# Designing a Minibinder for an SRPBCC Family Protein

The target is an SRPBCC family protein from Actinomycetota.

Target sequence: MSNAVHDSILVAAALEEVFDVVTDLERYPEWQDEIKAVEVLETDEGQRPLRAWFRIDARLFQTTYTLAYEYHDDDGERVMSWDLVEGDKVSELDGSYRLAERDPGSTEVTYELTVTPRVKLPGLVRRQAARRIVDGALKGVKQRAEAS

Starting minibinder: SISEELLLEEIAEIPLEELRDFYIKNGGSPEEFIDIFYNDDDDDDDEEILKKLSEEIREELDEVLDIIMELFFAF

Folding the sequences together gives this model.
């Protein structure tokens, strides 16, 4: 139930460059090894994704889910958040990226994730898995954004 | 599928069984272990517990966690 985790990383890229990375969902398979397919189902007038479908090919199984996205500014910080529309193996998969400029060409990225698997797992295992997801996502964003 | 769910539960239990044995071997009570590890409350003690594990147990737990995190990889 209380599976929310968060962490932050400093990315040596401008806020808009980082924002472009996290919103370019169709390119996620290029830098997130687990993601095999993404389909953007709906966009806003600015062509930002509002709803997207994902397929993850795991070693032992495949999973799919659909996320709905929202965007807002919070005192100069840009936030992309999502919630689960439907998923075959999870009942919650909500999160956000919060982007804050720290210096010119330097952005702090805060990733927050709440995940509830349909399979009951021991709390320690669930929390540690969620922390690995957060750490991997932040490192991936950093590597992708800094390579631009 | 139901088979995948049962497999995931068995995989998730393997390192916790070894951790439970280690905890009890060092004077912990089985009831305290259940409260700590199956409780959905805050994770205040996770890092201290993890630091006390042997390298072999940590490696086994790492392997299980890599499998489980693939269930809910998100962005």
């Amino acid at each position: 139930m209380s599976n929310a985790v968060h962490d932050s990383i400093l990315v040596a890229a401008a806020l808009e460059e980082v924002f472009d990375v996290v919103t370019d969902l169709e390119r996620y398979p290029e830098w997130q090894d687990e993601i095999k397919a993404v389909e953007v189902l709906e966009t806003d007038e600015g062509q930002r994704p509002l709803r997207a479908w994902f397929r993850i090919d795991a070693r032992l199984f495949q999973t799919t889910y659909t996320l709905a996205y929202e965007y807002h500014d919070d005192d100069g910080e840009r936030v992309m958040s999502w919630d689960l529309v439907e998923g075959d193996k999870v009942s919650e998969l909500d999160g956000s990226y919060r982007l804050a400029e720290r210096d010119p060409g330097s952005t702090e990225v805060t990733y927050e994730l709440t995940v509830t698997p349909r399979v009951k797992l021991p709390g320690l295992v669930r929390r540690q898995a969620a922390r690995r997801i957060v750490d991997g996502a932040l490192k991936g964003v950093k590597q992708r954004a800094e390579a631009s | 599928s139901i088979s995948e769910e049962l497999l995931l539960e068995e995989i998730a239990e393997i390192p916790l069984e070894e951790l439970r044995d280690f905890y009890i071997k060092n004077g912990g009570s089985p009831e305290e272990f259940i409260d700590i590890f199956y409780n959905d409350d805050d994770d205040d003690d996770d890092e201290e517990i993890l630091k006390k594990l042997s390298e072999e147990i940590r490696e086994e737990l790492d392997e299980v966690l890599d499998i489980i995190m693939e269930l809910f990889f998100a962005f």

Every structure and every change in binding described here is predicted by computation, not measured.

## The binder's third helix and contacts around it

What happens if aspartate 40 goes to glycine, leucine 50 to alanine and phenylalanine 75 to alanine? The candidate is a poorer predicted binder than its parent sequence and cannot be placed reliably. Asp40 only grazes the target's Arg126, but Leu50 rests on its Gln128 and Phe75 on its Tyr28 and Ile35. Trimming may cost that packing, though no single change can be blamed.

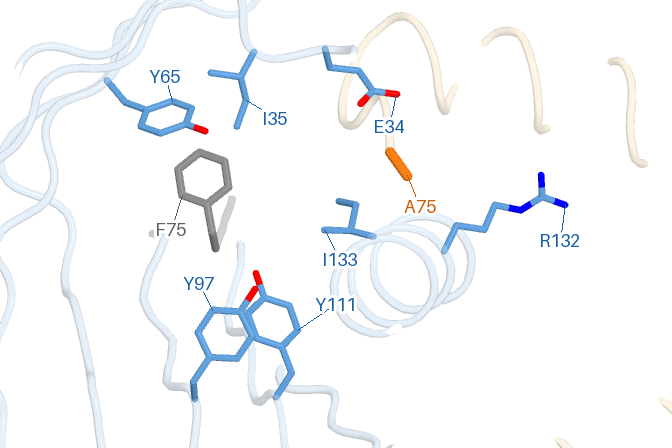
Phenylalanine 75 to alanine, overlaid on the parent pose, with the old side chain gray, the new one orange and target residues, including Glu34, Ile35 and Tyr65, blue. Dashes in these pictures mark polar contacts in a single prediction; the discussion ignores those that don't recur across predictions.

How about glutamate 5 to aspartate, leucine 8 to phenylalanine and leucine 50 to lysine? Together they are predicted to destabilize the complex. In the parent, these residues meet the target's Val119, Phe61 and Gln128, respectively. With the new pose uncertain, their effects cannot be separated.

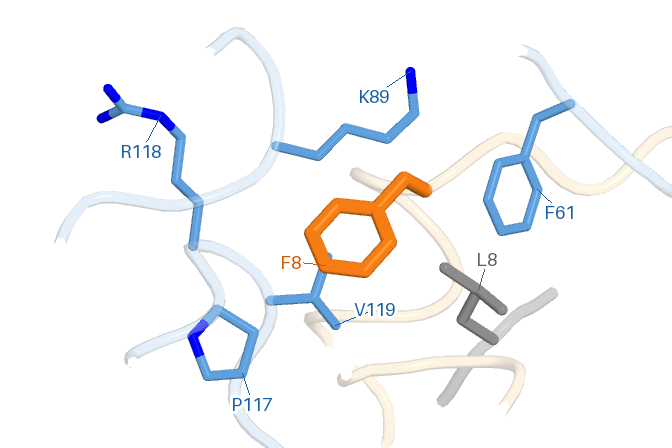
Leucine 8 to phenylalanine, overlaid on the parent pose near the target's Phe61 and Val119.

Does reversing a charge matter, with glutamate 47 to lysine? This makes a poorer predicted binder, with no dependable pose. Glu47 has no lasting target contact, so contacts do not explain it. A positive charge may be unwelcome near this arginine-rich target helix.

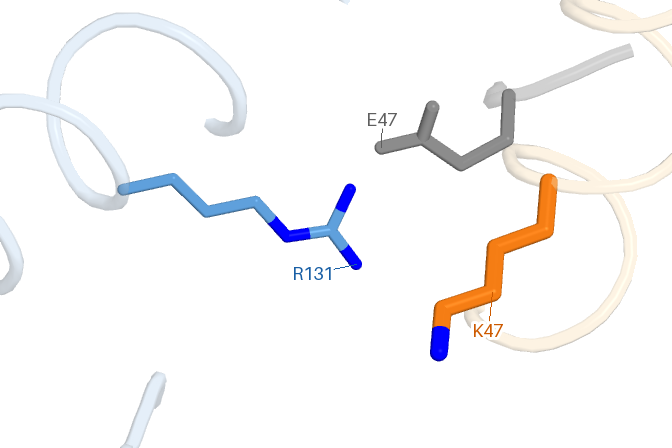
Glutamate 47 to lysine, overlaid on the parent pose near the target's Arg131.

What of aspartate 40 to histidine, leucine 65 to tyrosine and phenylalanine 73 to valine? The set is predicted to destabilize the complex, leaving its geometry unresolved. The parent's Leu65 nestles among the target's Val125, Gln128, Ala129 and Arg132, while Phe73 lies against its Gln32. Crowding the first site or underfilling the second could be responsible.

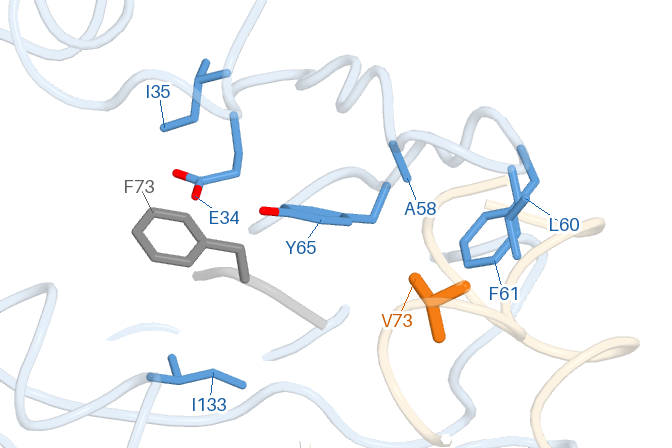
Phenylalanine 73 to valine, overlaid on the parent pose near the target's Glu34, Ile35 and Ile133.

And leucine 50 to tyrosine, by itself? The result is a poorer predicted binder. Leucine leans on the target's Gln128, but no trustworthy pose shows what tyrosine does instead.

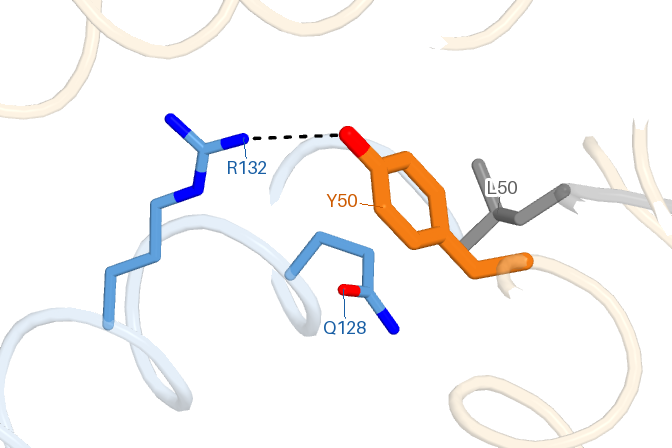
Leucine 50 to tyrosine beside the target's Gln128 and Arg132.

## The fourth helix and the tail

Suppose leucine 65 goes to tyrosine and phenylalanine 73 to tyrosine? Predicted binding is poorer, and the placement is unreliable. Both positions lie against the target in the parent, and each gains a hydroxyl, which is costly to bury without a hydrogen-bond partner. Either could be at fault.

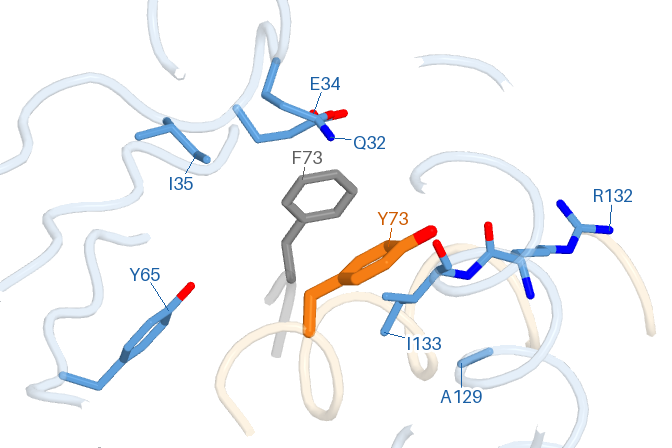
Phenylalanine 73 to tyrosine, overlaid on the parent pose near the target's Gln32, Glu34 and Ile35.

What does phenylalanine 75 to leucine do? It is predicted to destabilize the complex, and no clear pose emerges. Leucine stays hydrophobic, so the inference is that the target's Tyr28 and Ile35 prefer a broad, flat ring.

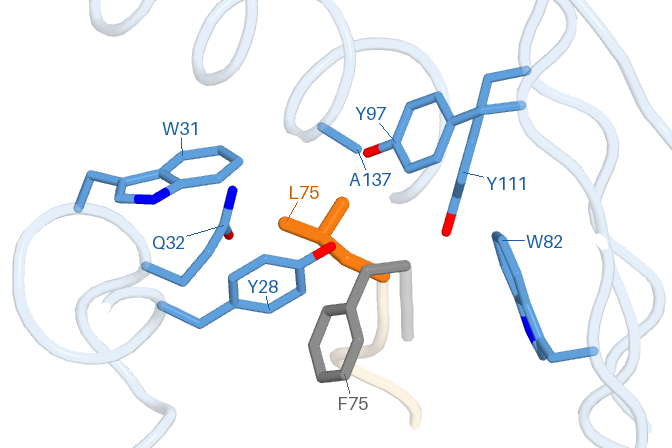
Phenylalanine 75 to leucine near the target's Tyr28, Trp31 and Gln32.

How do leucine 50 to tryptophan and glutamate 63 to methionine fare? Predicted binding is about the same, and the parent sequence stays. Tryptophan takes over the contact with the target's Gln128, while neither residue at 63 engages the target. Elsewhere, new contacts with the target's Ala129 and Leu60 accompany lost ones with its Val119. Since tryptophan fits here, bulk alone seems unlikely to explain the result with tyrosine at 50.

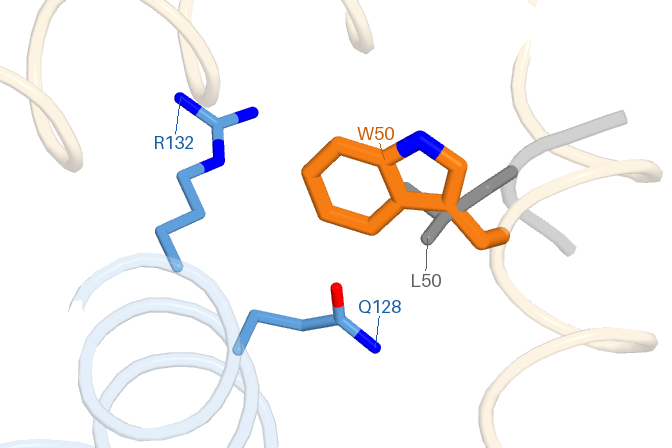
Leucine 50 to tryptophan beside the target's Gln128 and Arg132.

What follows from aspartate 43 to glutamate, leucine 61 to phenylalanine and methionine 69 to leucine? This candidate is a far better predicted binder and becomes the parent sequence. The binder's Leu61 had no steady contact, whereas its new ring spreads over the target's Leu124, Val125 and Gln128. Leu69 keeps methionine's contacts with the target's Arg132 and Ile133 and adds Ala129. Glu43 gives up aspartate's contact with the target's Arg127. The pose also shifts, bringing the binder's Phe75 to the target's Ile133. Fuller hydrophobic coverage of the target helix is a plausible reason, but the credit belongs to the set.

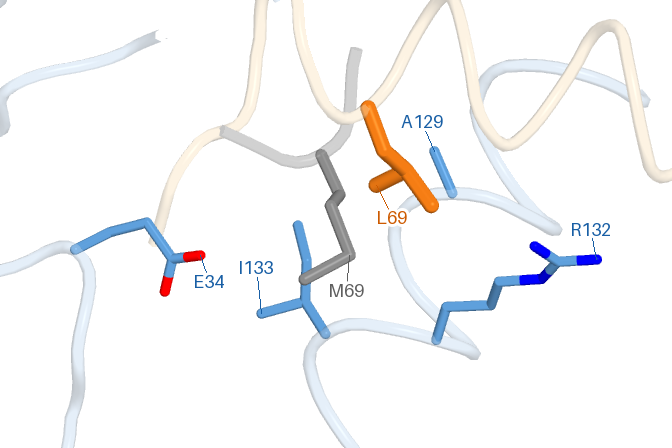
Methionine 69 to leucine beside the target's Ala129, Arg132 and Ile133.

What about leucine 65 to tyrosine alone, in this new parent? It is predicted to destabilize the complex greatly, leaving no credible pose. Leucine fits between the target's Val125, Gln128, Ala129 and Arg132, where a long, rigid ring probably lacks room.

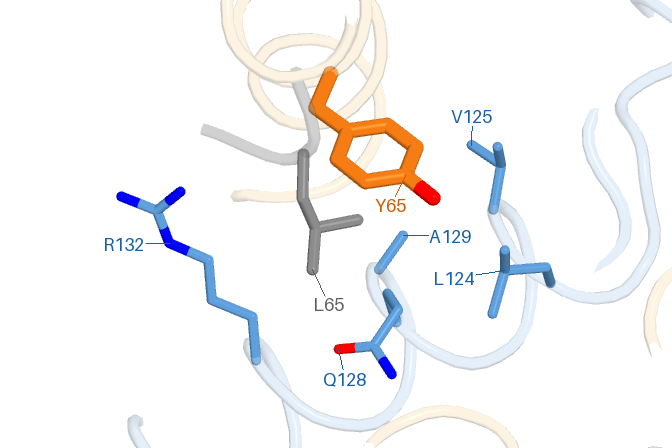
Leucine 65 to tyrosine among the target's Val125, Gln128, Ala129 and Arg132.

And leucine 65 to phenylalanine, with aspartate 40 to isoleucine? The pair gives a much poorer predicted binder that cannot be positioned with confidence. Isoleucine's side chain cannot replace Asp40's hydrogen bond to the backbone of the target's Gly123, so the blame may be shared. Still, every candidate with a ring at 65 fares worse, which suggests a problem of shape.

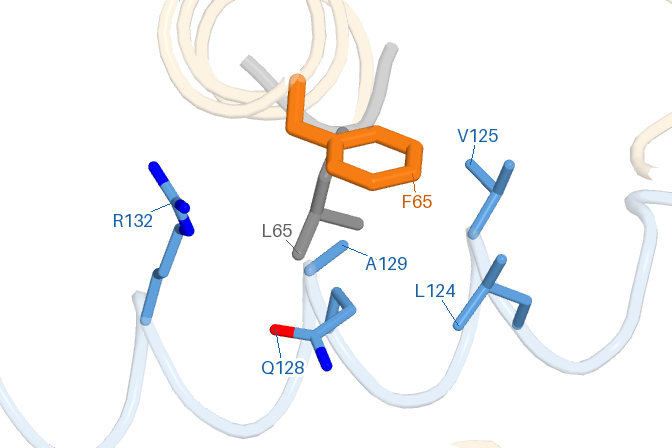
Leucine 65 to phenylalanine among the target's Val125, Gln128, Ala129 and Arg132.

## The first helix, the acidic loop and the far end of the fourth helix

What is the effect of leucine 16 to lysine? Predicted binding is far poorer, with the pose in doubt. Leu16 covers the target's Pro122, a nonpolar ring that offers a charge nothing to pair with. Lysine may spoil that contact or unsettle the binder's own fold.

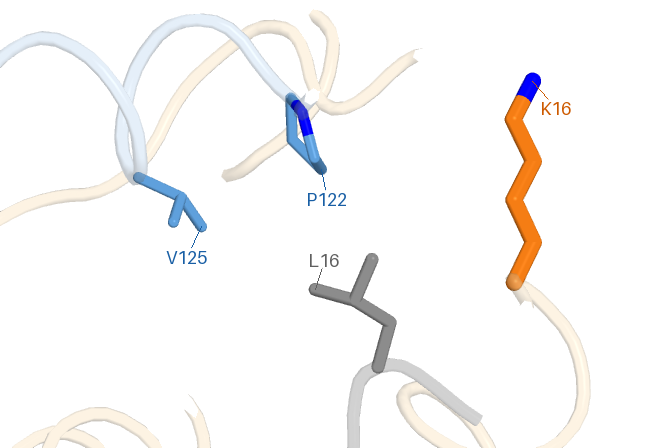
Leucine 16 to lysine, overlaid on the parent pose near the target's Pro122 and Val125.

What if isoleucine 57 goes to valine and alanine 74 to glycine? The pair is predicted to stabilize the complex, and both changes are carried forward. Position 57 has no steady target contact before or after. Ala74 presses on the target's Glu34 and Ala58, while glycine only brushes that stretch. The binder's Phe75 now reaches the target's Glu34, its Asp42 meets the target's Met1, and its Asp40 forms a salt bridge with the target's Arg126. Glycine may let the tail settle, though neither change is tested alone.

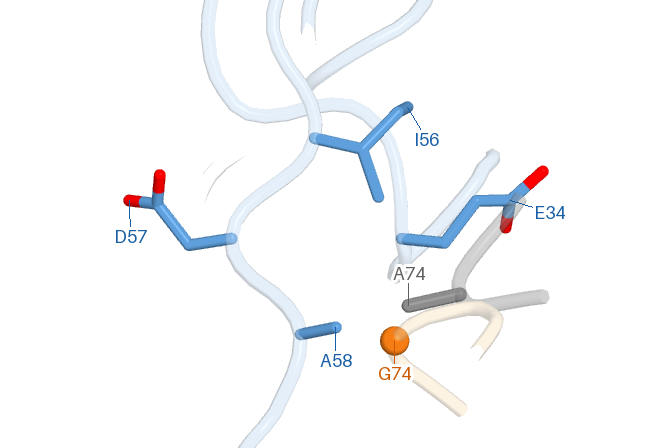
Alanine 74 to glycine near the target's Glu34, Ile56, Asp57 and Ala58.

Does asparagine 39 to serine make a difference? Predicted binding hardly moves, so asparagine stays. Both residues hydrogen-bond to the target's Arg127 through their backbone, which likely explains the tolerance. The binder's Asp40 loses its salt bridge at little apparent cost.

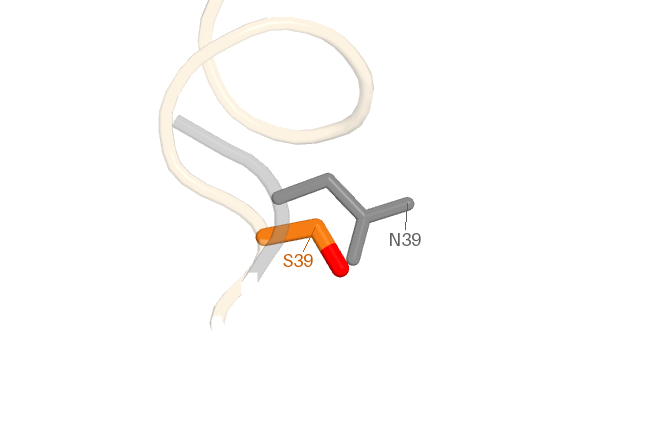
Asparagine 39 to serine, with no target residue near enough to draw.

What comes of phenylalanine 72 to leucine? This change is predicted to stabilize the complex greatly and joins the parent sequence. The ring had been lying on the target's Leu60 and Phe61, while leucine turns to its Leu121. The binder's Glu4 and Leu7 now reach the target's Phe61, suggesting that the smaller side chain makes room for the first helix. The gain comes despite some lost packing and a lost salt bridge between the binder's Glu70 and the target's Arg59.

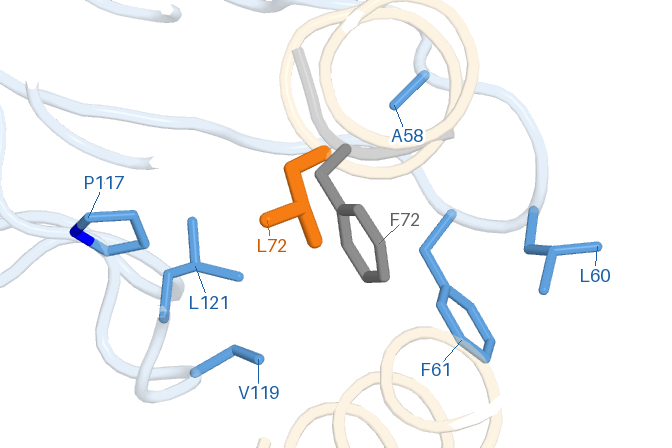
Phenylalanine 72 to leucine among the target's Leu60, Phe61 and Leu121.

How does aspartate 42 to glutamate compare? It is neither a better nor a poorer predicted binder to any real degree, and is not kept. Aspartate skims the target's Met1, Ser2 and Arg127, while the longer glutamate rests on Met1. That peripheral contact seems to add little.

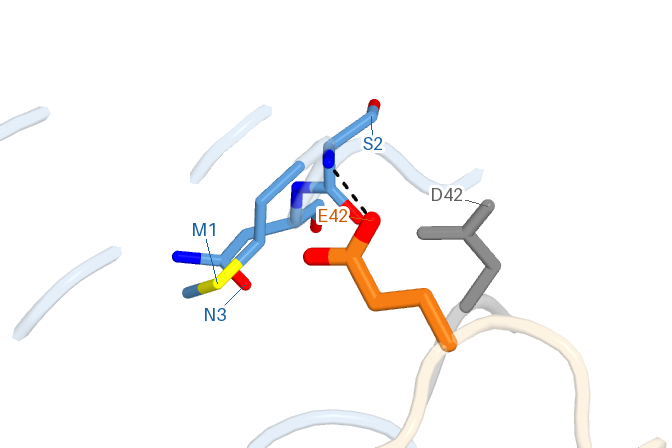
Aspartate 42 to glutamate beside the target's Met1, Ser2 and Asn3.

What about glutamate 10 to isoleucine with leucine 71 to valine? The candidate is a far poorer predicted binder. Position 10 makes no steady target contact either way, but 71 moves from the target's Leu60 to its Phe61. The first helix rearranges its contacts, and the binder's Glu4 loses both the target's Phe61 and a salt bridge to its Lys89. Valine, shorter and less suited to helices, may cause this, though Ile10 could contribute.

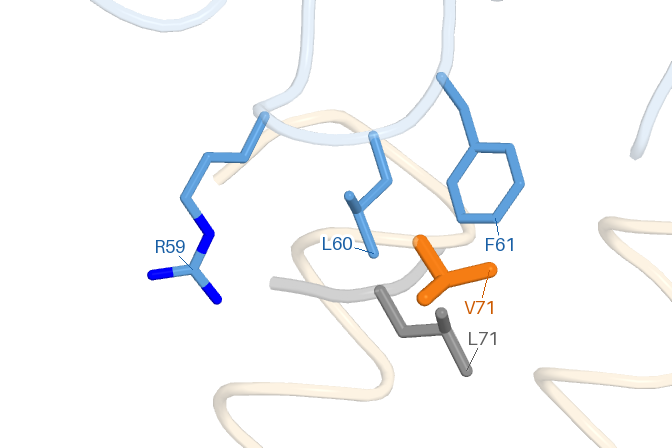
Leucine 71 to valine near the target's Arg59, Leu60 and Phe61.

Does asparagine 39 to serine behave differently now that Leu72 is present? Predicted binding is again essentially unchanged, and the parent sequence stands. The backbone hydrogen bond to the target's Arg127 persists with either side chain.

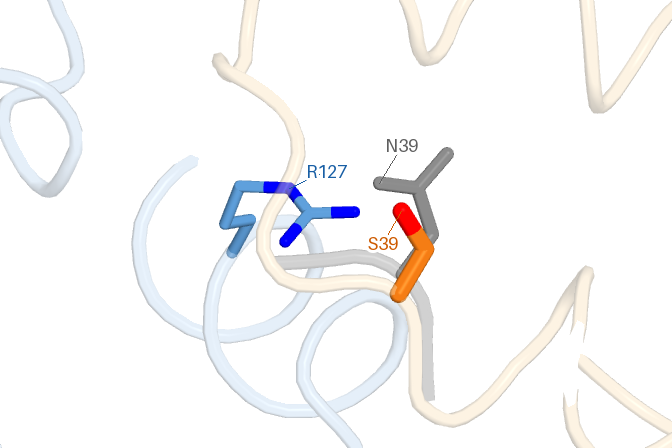
Asparagine 39 to serine near the target's Arg127.

## The whole interface

The best design carries Glu43, Val57, Phe61, Leu69, Leu72 and Gly74. It is a far better predicted binder than the start, with a confidently modelled interface.

Final sequence: SISEELLLEEIAEIPLEELRDFYIKNGGSPEEFIDIFYNDDDEDDDEEILKKLSEEVREEFDEVLDIILELLFGF

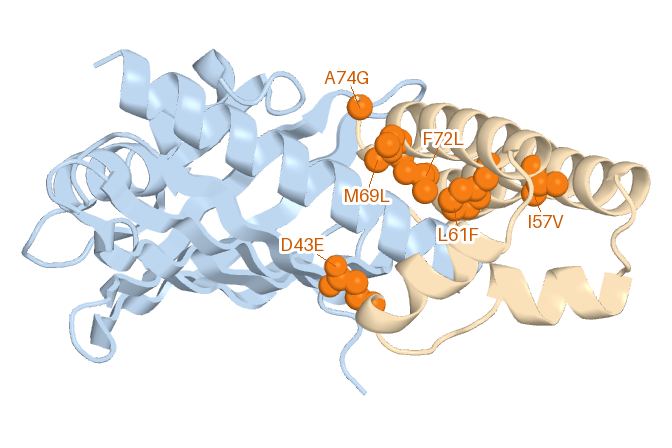
The final complex, with the target pale blue, the binder pale orange and side chains that differ from the start as orange spheres.

The predictions favor hydrophobic side chains of the right shape along the target helix from Leu124 to Ile133. On the binder, that means phenylalanine at 61, leucine at 65 and 69, and phenylalanines at 73 and 75, with glycine between them. Against the target's neighboring loops they favor leucines at 16, 71 and 72, meeting Pro122, Leu60 and Leu121.

Acidic residues frame this packing in the model. The binder's Glu4 pairs with the target's Lys89, Asp46 with its Arg127, and Asp62 and Asp66 with its Arg132. Binder positions 39 and 42 tolerate the conservative changes tried.

The predictions argue against rings at binder positions 65 and 72, lysine at 16 or 47, and tyrosine at 50. Shrinking Phe75 is disfavored too, though tested only in the starting design, as is valine at 71, seen only alongside another change.